The target is phosphoesterase HXTX from Dyadobacter, or possibly one domain of it. The binding site spans several strands and their surrounding loops, and offers histidines, a hydrophobic patch and a number of basic side chains.

Target sequence: MEQTHFSQDEPARDPLVATLLITPAAQDYFDRLRQMHFPPERNYLNAHLTLFHALPDEPWIMEDIIKLAQDQPPFTVTALQVVSLGFGTAFKIGAPELPALHQTLQKHWSQYLTNQDRQKRNFHITVQNKVEPAAAKKLLAELSGSFEPFSFAVSGIRLWRYKGGPWEFLTTIPFQGSIPATEQTEL

The starting design is a three-helix minibinder of 67 residues: MKITFDELEEAAREVFEEKLEENGGVIPDAMKFSEAVISEVYDEYGDDFSDDILFDIVFDVLMNGLQ

Backbone model:
Amino acid sequence: MEQTHFSQDEPARDPLVATLLITPAAQDYFDRLRQMHFPPERNYLNAHLTLFHALPDEPWIMEDIIKLAQDQPPFTVTALQVVSLGFGTAFKIGAPELPALHQTLQKHWSQYLTNQDRQKRNFHITVQNKVEPAAAKKLLAELSGSFEPFSFAVSGIRLWRYKGGPWEFLTTIPFQGSIPATEQTEL
Amino acid sequence: MKITFDELEEAAREVFEEKLEENGGVIPDAMKFSEAVISEVYDEYGDDFSDDILFDIVFDVLMNGLQ
């Protein structure tokens, strides 16, 4: 029997969010910016690098991520630039491994994904949202004026359950593939 | 006004397309255009979804549409 209970989108289950595990130094850096610039009454979350926004809450989601993680080595990503959408500010994050990882799971899960998760993912870490445009322009100018690209490691996938505002943490699935001997992964 | 994640994504795309048509198919100022799109989406759906979900949906619509 086809899995048709998702097609009506009744709010019977909260979807899963998949984010990437970044280094503690990078996590601290983005969290501090988010604490300073995100309105405190709206800031339910730490900074995060999202891979999938709304996965079905099914055990095979975690099982598939575990299988992928067995062969995925940790990899380096780069904060490439600061961007704004007028009411907030984010860092664009890039690495060839990011779209590759997304596309592998996207292809595997395609019939179960939302429209957004089937599209190209524009990887970013948001540090400000829901502020006046003047505040967003000010932060964009401040961060961009001294910006130099910097890199940090991604070493796993974190799963959360979306709860409307805050997310419920479920687990971290570390990448277990062999790392080429290349460089230290620090912020 | 509660809608699904797919309906929200579709609504954000429709706002993008409507504003593009209003501008005669051109986007001379990407930041002002982005501001107008996200403002309308936030005004209509800001209480129905978390701030991070709203930002991320509009971010993908804009980045993929402006390319």

All structures and outcomes here are computed predictions, plausible but untested by experiment. Each mutant is compared with its parent, the best design up to that point.

## Mutant 1: helices 2 and 3

I38M+N64D ranks about level with the parent and is not kept. Methionine covers the target's L85 and F87 as isoleucine did. Aspartate at 64 gives up hydrogen bonds to the target's K120 backbone and N122, with no evident net cost to the pair.

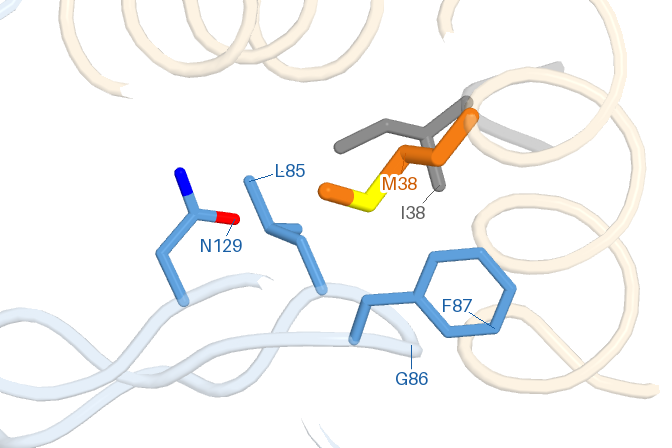
I38M beside target L85 and F87, with the old side chain gray, the new one orange and target residues blue. Dashes in these pictures mark polar contacts in a single prediction; the text follows the consensus of the predictions, so the two can differ.

## Mutant 2: position 5

F5H ranks worse. Phenylalanine in helix 1 lies against the target's P15, A54 and Y162. Histidine keeps A54 but trades the other two for T114 and a hydrogen bond to Q116, probably a poor exchange for nonpolar packing.

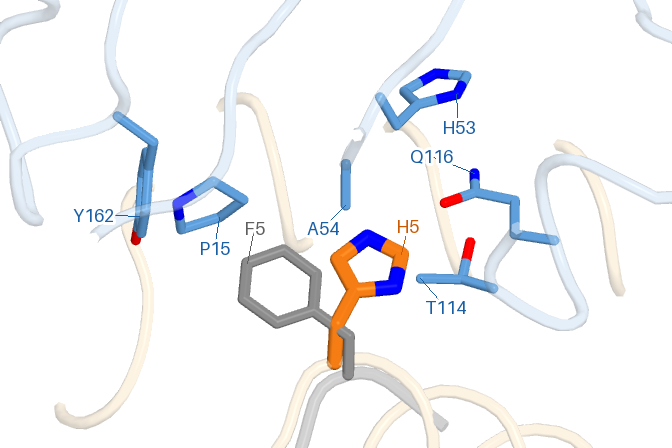
F5H among target P15, A54, Q116 and Y162.

## Mutant 3: position 35

E35Y ranks better and becomes the parent. Both side chains meet the target's G86, F87 and P133, but an aromatic ring likely suits this nonpolar surface better than a carboxylate does. The binder's M31 also gains contact with target G86 and A136.

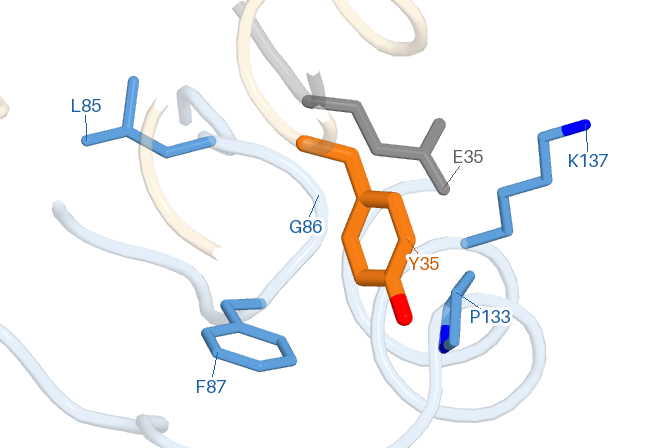
E35Y with target G86, F87 and P133.

## Mutant 4: position 55

With F55L, the design ranks worse. Leucine in helix 3 still touches the target's L85, T126 and N129 but no longer reaches G88 or A90. These small residues apparently leave a space that the larger ring fills better.

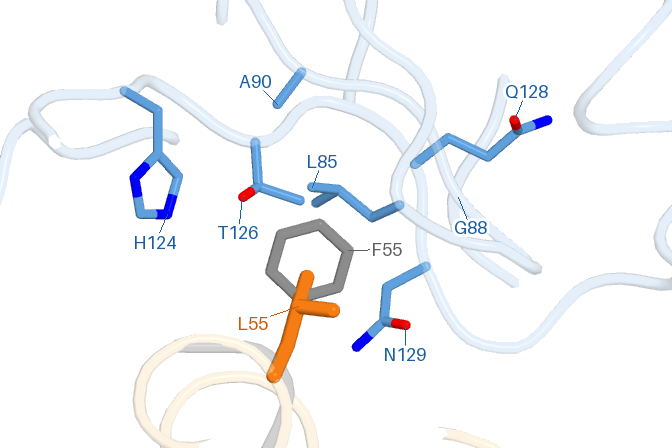
F55L with target L85, G88, A90 and T126.

## Mutant 5: loop and C-terminus

F49E+Q67Y ranks far worse. The binder's F49 only grazed target Y162, whereas E49 hydrogen-bonds through its backbone to Y162 and G165, and the binder's S50 loses its own bond to Y162. Neither residue at 67 holds a steady contact. A rearranged loop may be responsible, but the contacts do not explain so large a drop.

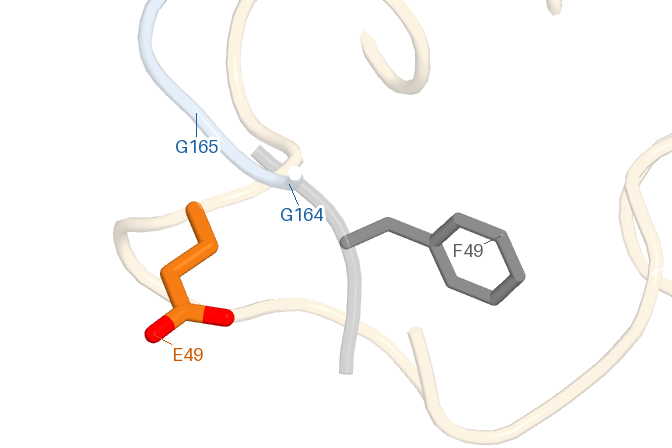
F49E near target G164 and G165, with the old binder laid onto the new pose.

## Mutant 6: an amide at 52

D52N ranks worse than the parent. Asparagine stays against the target's L45 but loses the salt bridge to R34. Since the two side chains are nearly the same size, the missing charge is the likely cause.

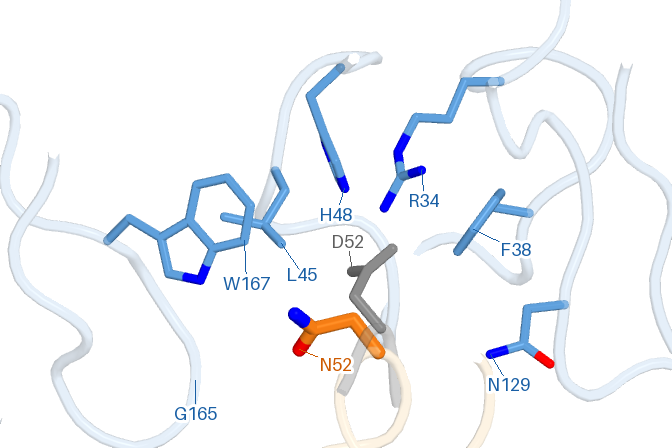
D52N with target R34, L45 and H48.

## Mutant 7: positions 38 and 65

I38Y+G65F ranks better, and both changes are carried forward. Tyrosine at 38 keeps the target's F87, leaves L85, and reaches K130 while hydrogen-bonding to N129. Position 65 has no lasting target contact before or after. The contacts point to the tyrosine, though neither change is tested alone.

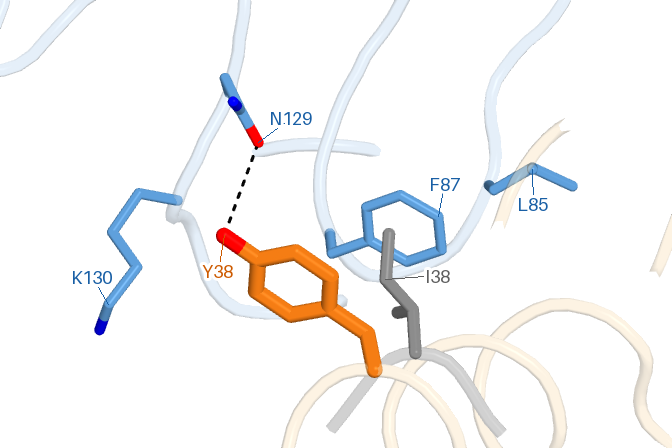
I38Y with target L85, F87, N129 and K130.

## Mutant 8: glutamate at 52

D52E makes little difference to the ranking, so the parent stays. Glutamate preserves the salt bridge to the target's R34 and the contact with L45, adding a hydrogen bond to H48. Charge seems to matter more here than length.

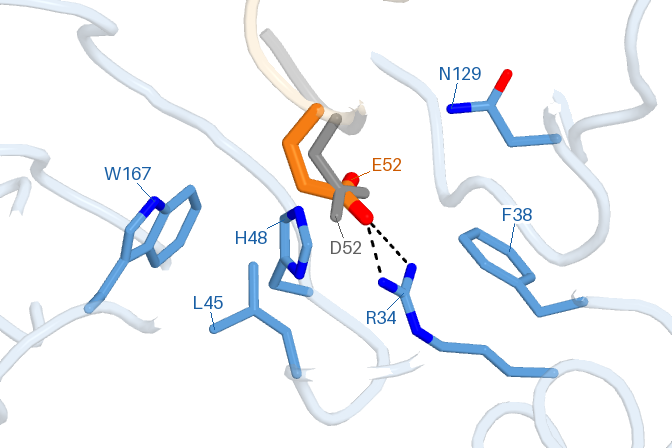
D52E with target R34, L45 and H48.

## Mutant 9: position 9

E9F ranks about the same and is set aside. Glutamate only brushed the target's N115 and Q119, while phenylalanine rests against both and Q116. Hydrogen bonds lost elsewhere, from binder Y38 to target N129 and binder N64 to target Q119, may offset the added packing.

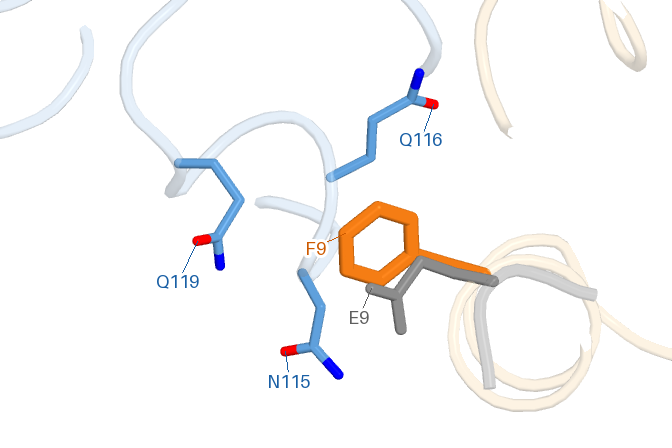
E9F beside target N115, Q116 and Q119.

## Mutant 10: two longer acids

D6E+D52E ranks worse. The binder's D6 sat against target T114 and N115, hydrogen-bonded to the N115 backbone, and E6 abandons these for a salt bridge with R118. The binder's E52 still pairs with target R34. Because D52E alone is neutral in this parent, D6E is the probable cause, perhaps because only the shorter acid fits against that backbone.

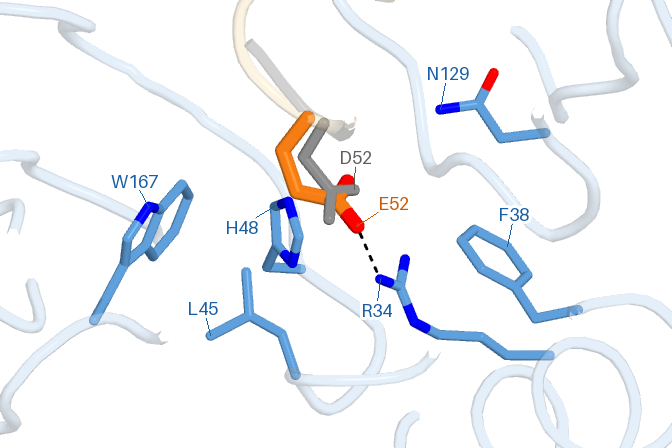
D52E, one change of the pair, with target R34, L45 and H48.

## Mutant 11: positions 5, 60 and 63

Together, F5H+D60N+M63F rank far worse. Histidine at 5 again loses the target's P15. Asparagine at 60 forfeits a salt bridge to target R121 and hydrogen bonds to Q116 and N122, while position 63 shifts from target L85 to V83 and N122. F5H was unfavorable in an earlier parent, but its share of this loss is unknown.

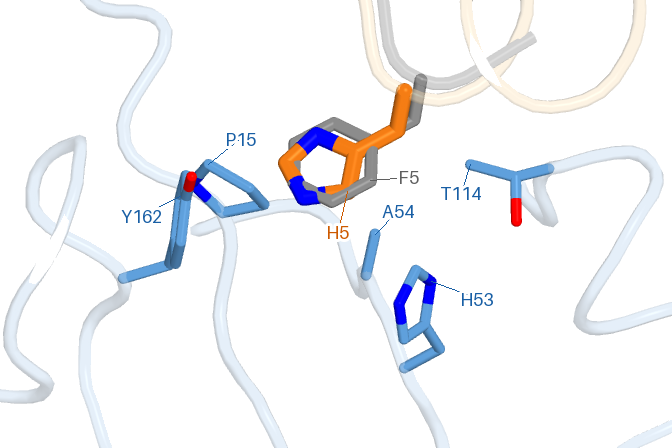
F5H with target P15, A54 and Y162.

## Mutant 12: positions 9, 58 and 63

E9F+V58I+M63F ranks better and takes over as parent. Phenylalanine at 9 covers the target's N115, Q116 and Q119, isoleucine at 58 meets F87 as valine did, and phenylalanine at 63 exchanges L85 for V83 and N122. The binder's Y35 also gains hydrogen bonds to target E132 and the L85 backbone. E9F alone was neutral, so the gain presumably needs at least one of the other changes.

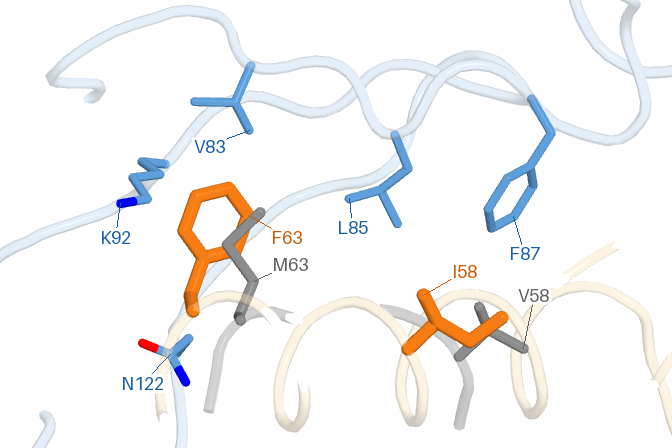
M63F and V58I with target V83, L85, F87 and N122.

## Mutant 13: position 52 revisited

In the new parent, D52E again ranks about level and is not adopted. The salt bridge to the target's R34 persists, and added contact with L45 and H48 brings no clear benefit.

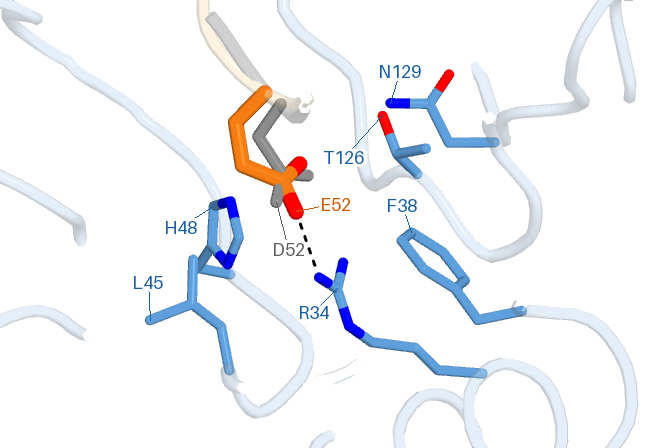
D52E near target R34, L45 and H48.

## Mutant 14: positions 49, 58 and 64

F49I+I58L+N64A ranks worse. Position 49 remains at the fringe of the interface, and leucine at 58 keeps the target's F87. Alanine at 64 loses the hydrogen bonds to target K120 and N122. Mutant 1 lost those too without falling, so they may not be the whole explanation.

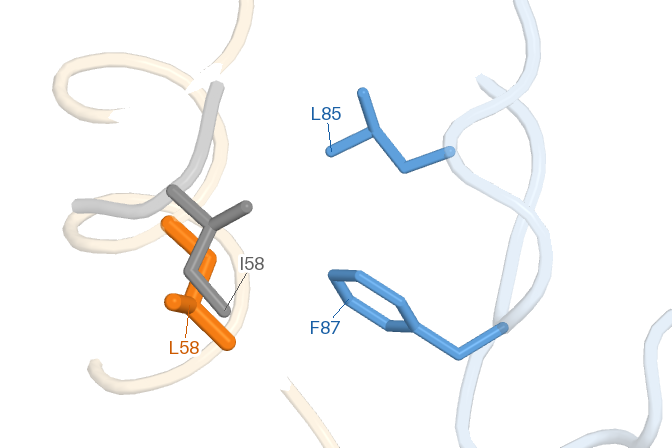
I58L beside target L85 and F87.

## Mutant 15: positions 31, 59 and 67

The design ranks far worse with M31N+F59T+Q67L. Of the target's S84, G86, A136 and K137, position 31 retains only G86. Of target V83, L85, N122 and H124, position 59 retains only L85. Leucine at 67 drops glutamine's hydrogen bonds to target K120 and N122. Lost packing is a likely cause, but no single change can be blamed.

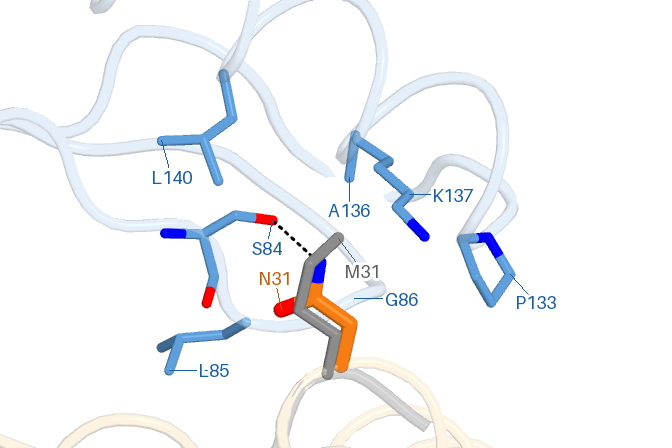
M31N with target S84, G86, A136 and K137.

## Mutant 16: positions 31 and 60

M31E+D60N roughly ties with the parent, which stays. Glutamate at 31 replaces methionine's broader packing with a hydrogen bond to the target's S84 and a salt bridge to K137. Asparagine at 60 loses the salt bridge to target R121 but hydrogen-bonds to N122 and the K120 backbone.

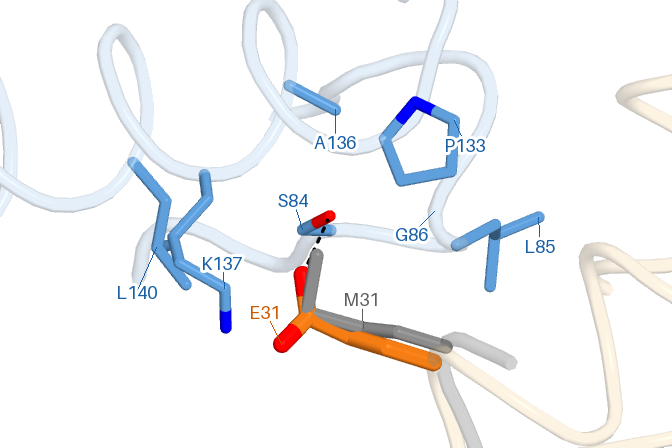
M31E with target S84, A136 and K137.

## Mutant 17: two leucines

F9L+I53L ranks far worse. In the parent, F9 lies on the target's N115, Q116 and Q119, and I53 on the target's H53 and Y162. The mutant cannot be placed reliably on the target, so there are no new contacts to explain the result.

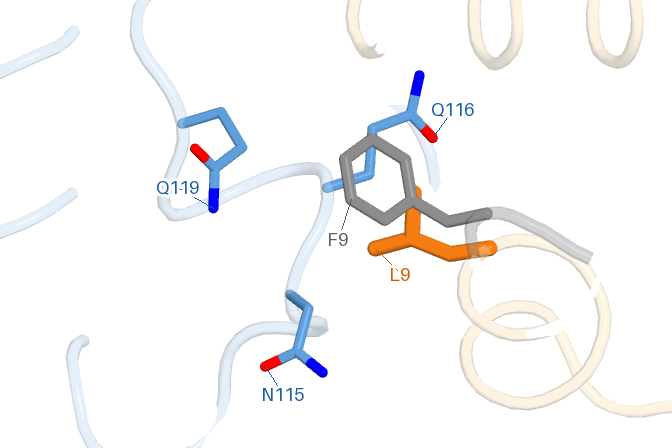
F9L with target N115, Q116 and Q119.

## Mutant 18: position 31

M31E alone leaves the ranking essentially unchanged and is not kept. Glutamate hydrogen-bonds to the target's S84, this time without the K137 salt bridge. Comparison with mutant 16 suggests that D60N costs little there.

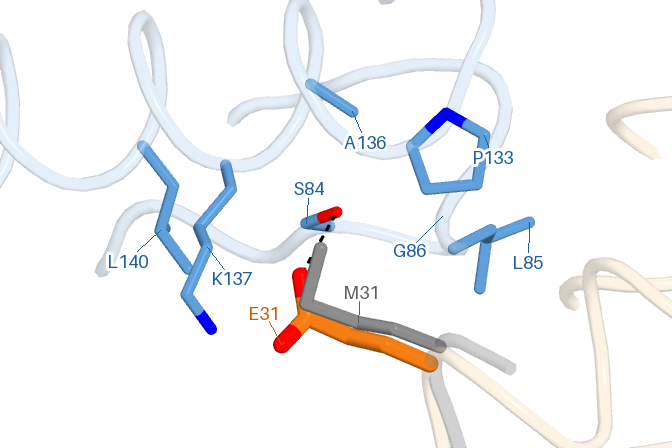
M31E near target S84, G86 and K137.

## What the predictions favor

The best design is mutant 12, which carries E9F+E35Y+I38Y+V58I+M63F+G65F. It ranks far better than the start, and its interface is predicted with confidence.

Final sequence: MKITFDELFEAAREVFEEKLEENGGVIPDAMKFSYAVYSEVYDEYGDDFSDDILFDIIFDVLFNFLQ

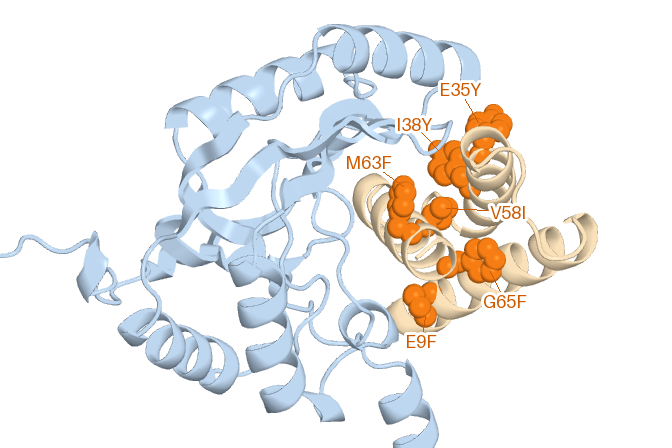
The final complex, with the target pale blue, the binder pale orange and side chains that differ from the start as orange spheres.

The predictions favor aromatic side chains around the target's L85 and F87. Binder helix 3 supplies F55, F59 and F63, and helix 2 adds Y35 and Y38. Single changes support Y35 and F55, while the evidence for the others comes from combinations. A second nonpolar contact sets binder F5 and I53 against target Y162.

Among the polar positions, the predictions favor an acid of either length at 52, facing target R34, and probably the short aspartate at 6, against the N115 backbone. The binder's D56 hydrogen-bonds to target H53 and H124, and its D51 pairs with target R42, though neither is varied. Position 31 accepts methionine or glutamate, and 60 can accept asparagine alongside that glutamate.

The changes to avoid are leucine at 55, histidine at 5, a neutral amide at 52 and probably glutamate at 6. The combinations F49E+Q67Y, M31N+F59T+Q67L and F9L+I53L are also strongly disfavored, although their individual changes remain untested.